The target is a bacterial DksA/TraR C4-type zinc finger domain-containing protein. Its site is almost entirely helical, with nonpolar side chains lying among charged and polar ones.

Target sequence: MAAMDKNKLVHFTKKLLTEYERVQKELGYLQTDIAELEGTSLVTEYEEKSSIEEQKDYILNFLTHDAAELKEIQLALQKTLDGTYGICERCGQTIEEDRLEAVPTGRYCKKCEEELEKEQR

Starting nanobody (VHH): QVQLQESGGGLVQPGGSLTLSCAASGYTSSAILSGWFRQAPGKENEGVAAISSSGSFITYADSVKGRFTISRDNAKDTVYLRMNSLKPEDTAIYYCASLYESPDTGVVELYWGQGTQVTVSS

Backbone model:
Amino acid sequence: MAAMDKNKLVHFTKKLLTEYERVQKELGYLQTDIAELEGTSLVTEYEEKSSIEEQKDYILNFLTHDAAELKEIQLALQKTLDGTYGICERCGQTIEEDRLEAVPTGRYCKKCEEELEKEQR
Amino acid sequence: QVQLQESGGGLVQPGGSLTLSCAASGYTSSAILSGWFRQAPGKENEGVAAISSSGSFITYADSVKGRFTISRDNAKDTVYLRMNSLKPEDTAIYYCASLYESPDTGVVELYWGQGTQVTVSS
């Protein structure tokens, strides 16, 4: 069984923790922006309702994306503790390190990712 | 060389509370990530909770949210799991795991404790 190099494991664990903090902070800012749009009475007197709803929809889309990313990071961090980080969920082989460097939450090796793309046609 | 020792398990009645401890020896610095896992009879290992060294990352399994609290004392290099409102379904051997980085070489090691039994029964 091919195991991830232990120096690489700490690298990815720290990278995941840093990204978690960044996304968590961004999510907090987006929630504040929504609250300000809903609470600003002066804005509602001078702006059309449709413009405010467009801004809220834009922010809610980012909130949904950030929430999904936090969940992926949480799952990846749990794998660093149970010894399965960097193992392809489909074939059980080690995920290529350059793929994990680009997307630390990656779940599949190159071969299995290509197979999944074919199945979605 | 890090060694992890769990303590605080035992027999408790439903609705009761226990606090588990995971004390580390062999390093002077805190683990970069630590967590608790459990294995119930006839079931697979389940991640229960995890915490980063700063405490900025904390996660729980859905089955224990609101009832269990993970915390750490970096000065004692100890991780805690406070378990409230215990149910028979929480009966398991509880293991701690920690990821340490060696200050000299940067090599990381994943360590597991030997486990502590928690039994919730009337």
């Amino acid at each position: 069984m091919a195991a991830m190099d232990k120096n690489k494991l700490v690298h990815f664990t720290k990278k995941l923790l840093t990204e978690y903090e960044r996304v968590q902070k961004e999510l907090g800012y987006l929630q504040t922006d929504i609250a300000e749009l809903e609470g600003t009475s002066l804005v509602t007197e001078y702006e059309e309702k449709s413009s405010i709803e467009e801004q809220k929809d834009y922010i809610l889309n980012f909130l949904t994306h950030d929430a999904a990313e936090l969940k992926e990071i949480q799952l990846a961090l749990q794998k660093t503790l149970d010894g399965t980080y960097g193992i392809c969920e489909r074939c059980g082989q080690t995920i290529e390190e350059d793929r994990l460097e680009a997307v630390p939450t990656g779940r599949y090796c190159k071969k299995c990712e290509e197979e999944l793309e074919k199945e979605q046609r | 060389q890090v060694q992890l020792q769990e303590s605080g398990g035992g027999l408790v009645q439903p609705g009761g509370s226990l606090t588990l401890s995971c004390a580390a020896s062999g390093y002077t610095s805190s683990a970069i990530l630590s967590g608790w896992f459990r294995q119930a009879p006839g079931k697979e290992n389940e991640g229960v909770a995890a915490i980063s060294s700063s405490g900025s990352f904390i996660t729980y399994a859905d089955s224990v949210k609101g009832r269990f609290t993970i915390s750490r004392d970096n000065a004692k290099d100890t991780v805690y799991l406070r378990m409230n409102s215990l149910k028979p379904e929480d009966t398991a051997i509880y293991y701690c795991a920690s990821l340490y980085e060696s200050p000299d070489t940067g090599v990381v090691e994943l360590y597991w404790g030997q486990g502590t039994q928690v039994t919730v029964s009337s």

Residues are numbered sequentially along each chain, not by an antibody scheme. All structures and binding changes here are computed, and none has been checked by measurement.

The target's site spans Lys6 to Gln24 and Lys71 to Gly83. Initially, the binder's CDR1 meets Thr13, Leu77 and Leu81, its CDR2 lies near Leu17 and Tyr20, and its CDR3 reaches Lys6, Val10 and Lys14. Each trial mutates the working design, the best so far.

Trial 1, E101D in CDR3, is predicted to bind far better and becomes the working design. Like glutamate, the shorter aspartate touches the target's Val10 and forms a salt bridge with Lys14, but it also nestles against that lysine. The binder's Leu33 gains Thr13, Leu99 gains Val10, and Trp112 hydrogen-bonds to the target's Leu81 backbone, while Val108 loses Val10 and Glu109 loses its salt bridge to Lys6. The gain may reflect this wider resettling.

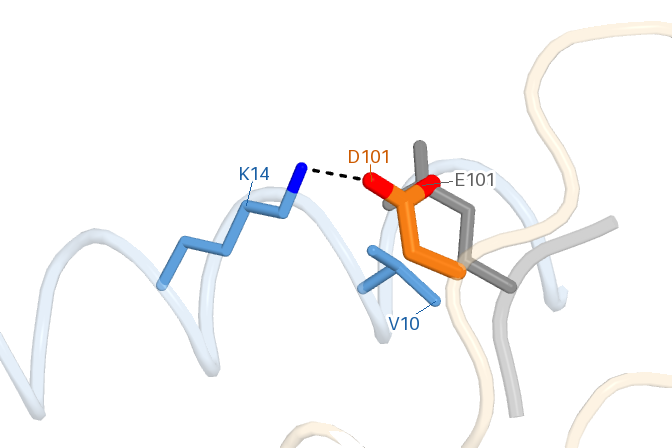
E101D beside the target's Val10 and Lys14, with the old side chain gray, the new one orange and target residues blue. Throughout, dashed lines are the polar contacts of just the one model drawn; the text follows the consensus of the predictions, so the two can differ.

Trial 2, D101Y, is strongly disfavored by the calculation. No reliable binding arrangement emerges, so there are no new contacts to read. Tyrosine cannot replace the salt bridge to the target's Lys14, and its ring may crowd Val10.

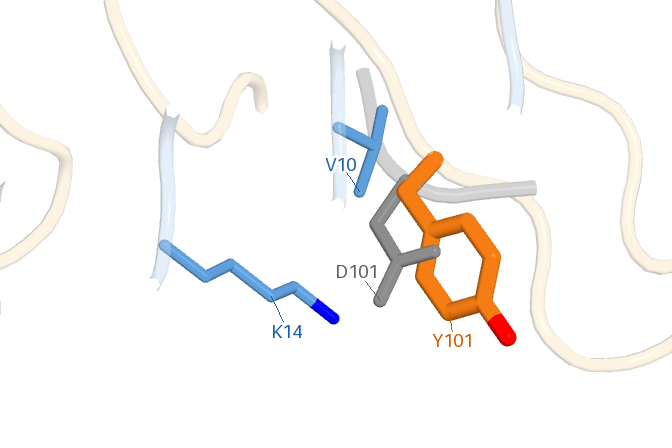
D101Y with the target's Val10 and Lys14.

Trial 3, S52T in CDR2, is predicted to impair binding severely. Serine rests against the target's Leu17, whereas the threonine variant cannot be placed with confidence. One extra methyl group may be too much here, though no contacts are available to show it.

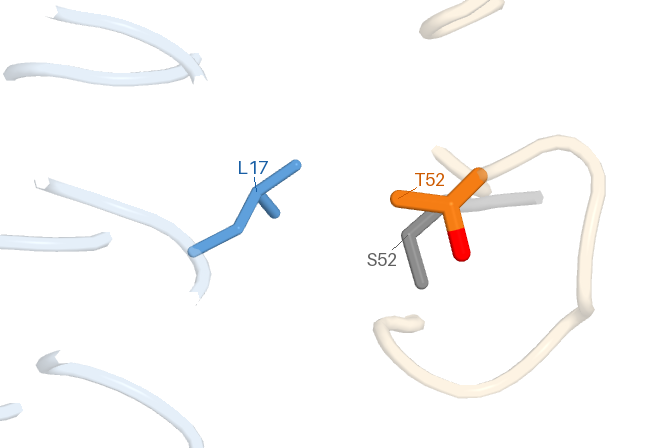
S52T with the target's Leu17.

Trial 4, V108A in CDR3, comes out ahead in the prediction and is carried forward. Valine touched only the target's Lys6. Alanine also meets Asn7 and Val10, and its backbone hydrogen-bonds to Asn7. The binder's Ile32 gains Val10 and Leu110 gains Lys6, suggesting that a smaller side chain lets the loop settle closer to the helix.

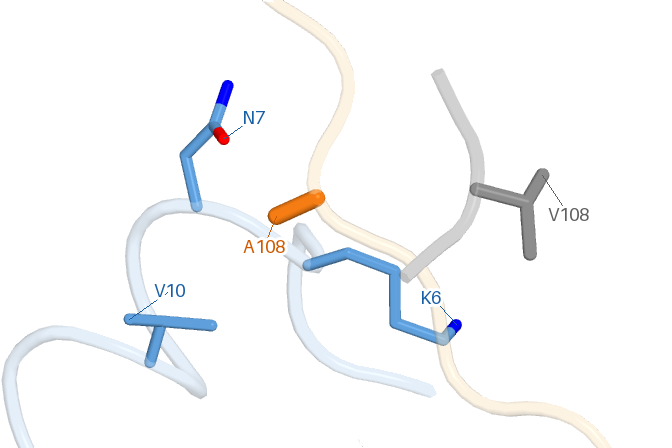
V108A with the target's Lys6, Asn7 and Val10, the old binder overlaid on the new pose.

Trial 5, A108L, is predicted to be very harmful. Leucine keeps the target's Lys6 but gives up Val10 and Asn7, hydrogen bond included, and the binder's Leu110 loses Lys6. As with valine, bulk seems to hold the loop away, so alanine stays.

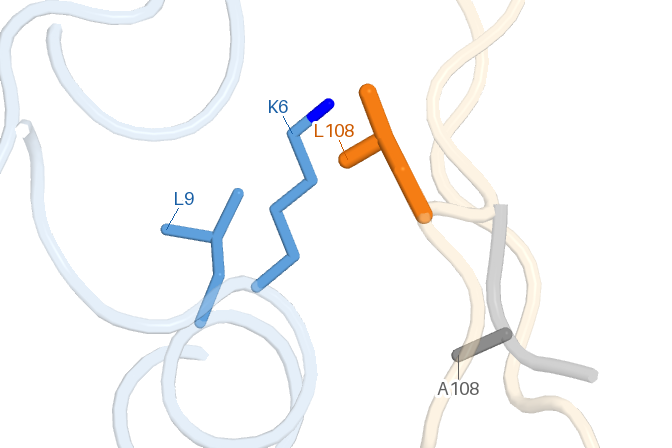
A108L with the target's Lys6 and Leu9, the old binder overlaid on the new pose.

Trial 6, F57P in CDR2, is predicted to be harmless but no improvement, and is not kept. Phenylalanine covered the target's Leu17, Tyr20, Gln74 and Leu77, while proline only grazes Tyr20. The binder's Ser52 loses Leu17 and Ser56 loses its hydrogen bond to Glu21. Its Ile58 may compensate, leaning on Tyr20 and making backbone hydrogen bonds to Tyr20 and Gln74.

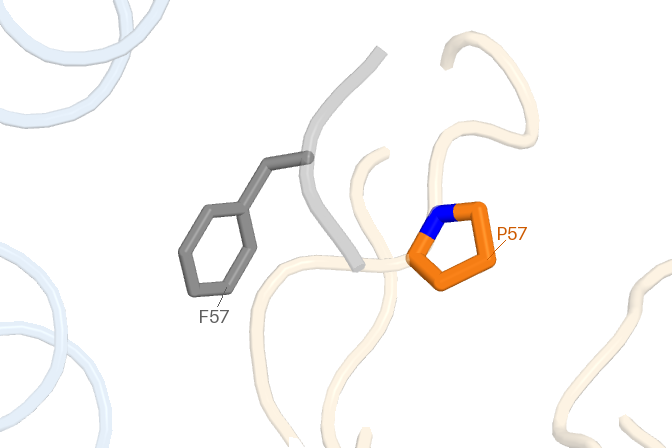
F57P, the old binder overlaid on the new pose, with no target residue near enough to draw.

Trial 7, F57L, comes out level in the prediction, leaving phenylalanine in place. Leucine retains the target's Leu17, Tyr20 and Leu77 but not Gln74, which instead hydrogen-bonds to the backbone of the binder's Tyr60. The binder's Thr59 also gains Tyr20, and Ala97 gains Leu81. The aromatic ring appears dispensable.

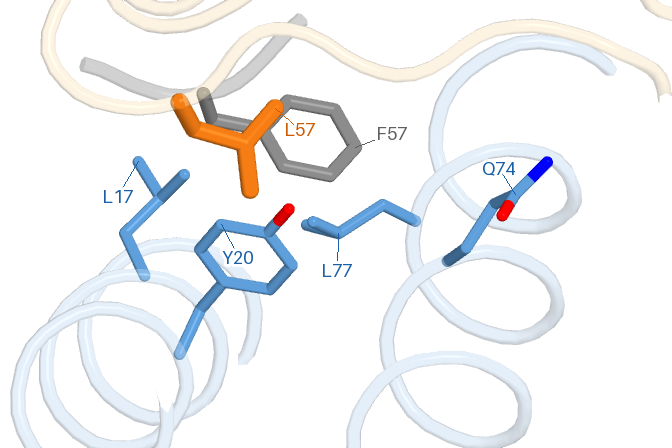
F57L with the target's Leu17, Tyr20, Gln74 and Leu77.

Trial 8, L33I in CDR1, is predicted to bind about equally well and is not adopted. Isoleucine loses the target's Thr13 but still sits against Leu77 and Leu81. That nonpolar pair apparently accepts either shape of a similarly sized aliphatic side chain.

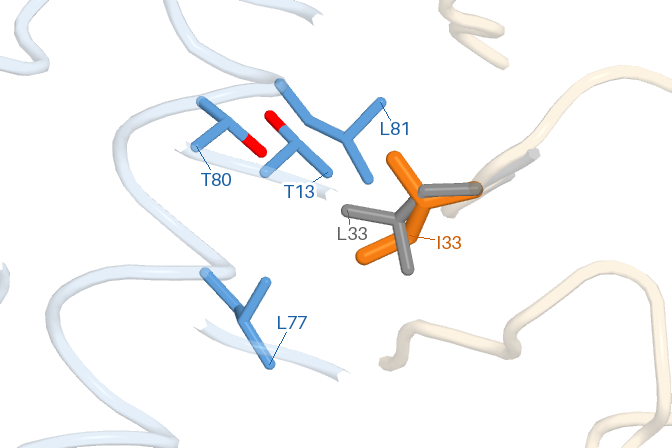
L33I with the target's Thr13, Leu77, Thr80 and Leu81.

Trial 9, L33Y, is predicted to bind far worse. Tyrosine touches the target's Thr13, Leu77 and Leu81 just as leucine does, so these contacts alone do not explain the drop. The binder's Ser56 loses its hydrogen bond to Glu21 and Thr59 loses Gln74, hinting that the larger ring disturbs the seating of CDR2.

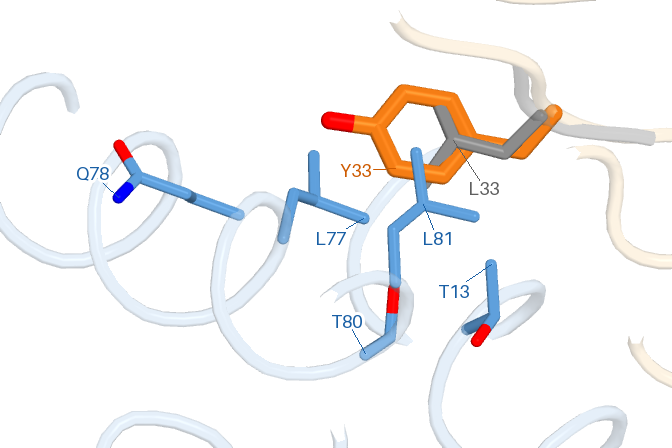
L33Y with the target's Thr13, Leu77, Gln78, Thr80 and Leu81.

Trial 10, L33S, falls far behind in the prediction. The binder shifts, and serine hydrogen-bonds to the backbone of the target's Leu63, away from leucine's former partners. The binder's Ile32 loses Thr13, and Ala108 loses Lys6 and its hydrogen bond to Asn7. A small polar side chain probably cannot anchor CDR1 on the nonpolar patch.

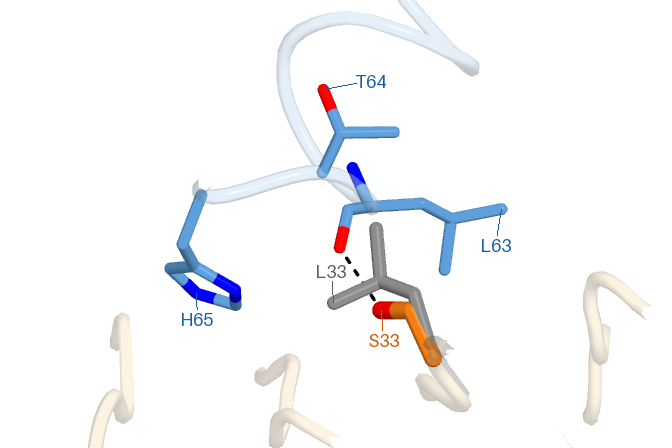
L33S with the target's Leu63, Thr64 and His65, the old binder overlaid on the new pose.

Trial 11, F57V, is favored by the calculation and enters the working design. Valine keeps the target's Leu17 and Tyr20, trading Gln74 and Leu77 for Glu21. The binder's Phe37 gains Gln78, Thr59 gains Tyr20, and the Tyr60 backbone hydrogen-bonds to Gln74. Those last two changes also came with leucine, so they cannot alone account for the gain. Valine may be compact enough to ease the fit while retaining the Leu17 contact that proline lost.

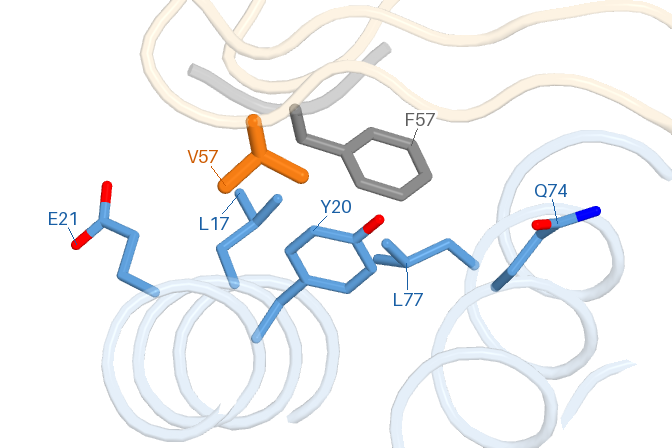
F57V with the target's Leu17, Tyr20, Glu21, Gln74 and Leu77.

Trial 12, S56F in CDR2, is predicted to be neutral, and serine stays. Its hydrogen bond to the target's Glu21 gives way to a ring that merely brushes Glu21 and Gln24. This position probably lies at the rim, where bulk is tolerated and the hydrogen bond is not essential.

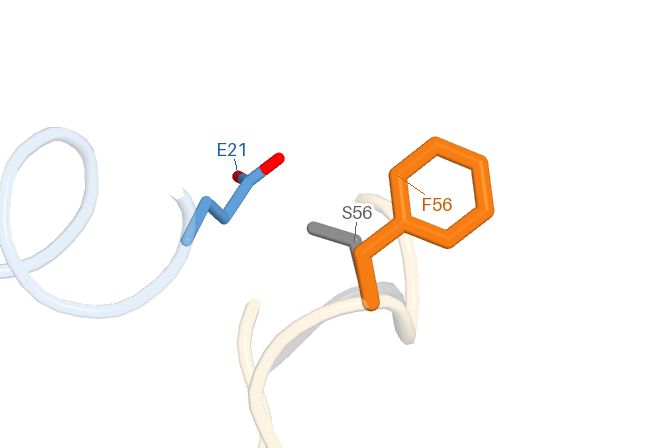
S56F with the target's Glu21.

Trial 13, L33E, is predicted to impair binding greatly. Leucine lay against the target's Thr13, Leu77 and Leu81, but the glutamate variant yields no trustworthy complex. Burying a charge against these leucines would likely be costly.

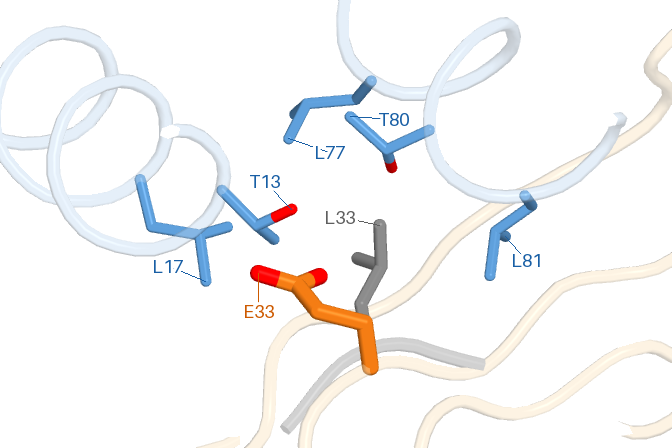
L33E with the target's Thr13, Leu17, Leu77, Thr80 and Leu81, the variant overlaid on the earlier design's pose.

Trial 14, D101E, makes little difference in the prediction, so aspartate remains. Both acids touch the target's Val10 and pair with Lys14. The binder's Val107 gains Lys6, and Ala108 gains Leu9 and a backbone hydrogen bond with Lys6. Meanwhile Ile32 loses Lys14, Leu99 loses Val10, and Gly106 loses its hydrogen bond to Asn7. This reverses trial 1 without undoing its benefit, suggesting that the acid's length matters less once Ala108 and Val57 are present.

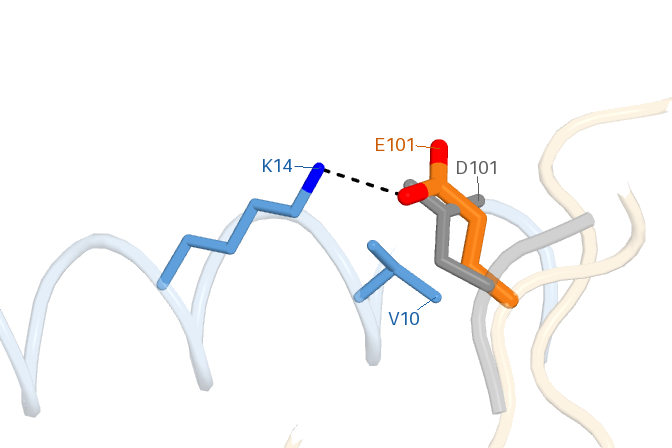
D101E with the target's Val10 and Lys14.

Trial 15, S52H, is predicted to bind worse and is dropped. Histidine still touches the target's Leu17, and the binder's Ile58 gains backbone hydrogen bonds to Tyr20 and Gln74. However, Ile32 loses Lys14, Phe37 loses Gln78, and Ser56 loses its hydrogen bond to Glu21. Both larger replacements suggest limited room, although size does not explain why threonine fares worse than histidine.

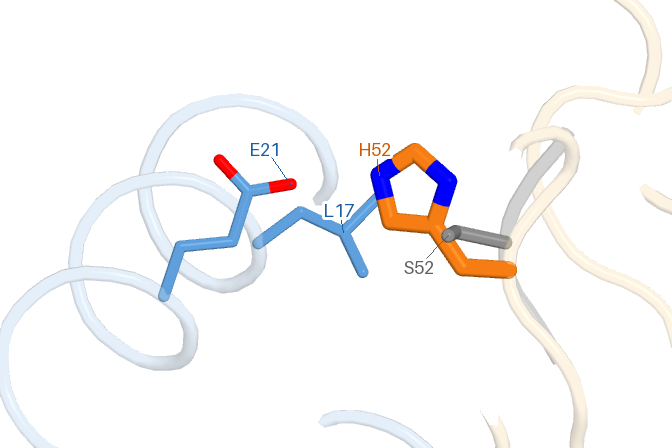
S52H with the target's Leu17 and Glu21.

The best design overall is E101D+V108A+F57V, which has a confidently modelled interface and is predicted to bind far better than the start.

Final sequence: QVQLQESGGGLVQPGGSLTLSCAASGYTSSAILSGWFRQAPGKENEGVAAISSSGSVITYADSVKGRFTISRDNAKDTVYLRMNSLKPEDTAIYYCASLYDSPDTGVAELYWGQGTQVTVSS

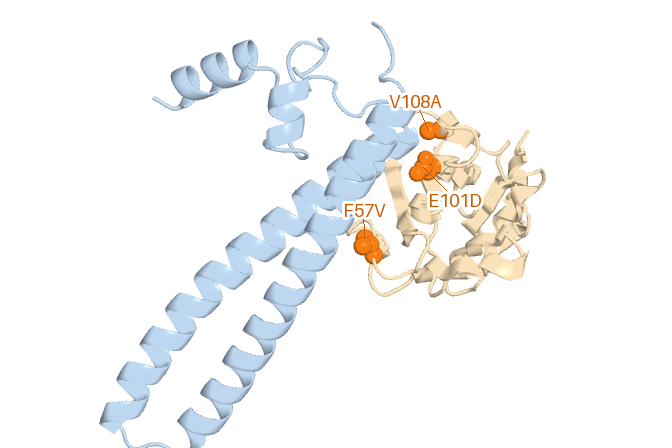
The final complex, with the target pale blue, the binder pale orange and side chains that differ from the start as orange spheres.

Against this target, the predictions favor a medium aliphatic side chain at binder position 33, leucine or isoleucine, facing the target's Leu77 and Leu81. They favor an acid at 101 opposite Lys14, alanine at 108 so the backbone can reach Asn7, serine at 52 beside Leu17, and valine at 57 against Leu17 and Tyr20. Positions 56 and 57 are the most forgiving of those tried. Unmutated binder residues complete the modelled interface: Ile32 and Leu99 cover the target's Val10 and Thr13, Phe37, Leu110 and Trp112 surround Leu81, and Asp62 pairs with Lys71. The predictions disfavor tyrosine, serine or glutamate at 33, tyrosine at 101, and added bulk at 52 or 108.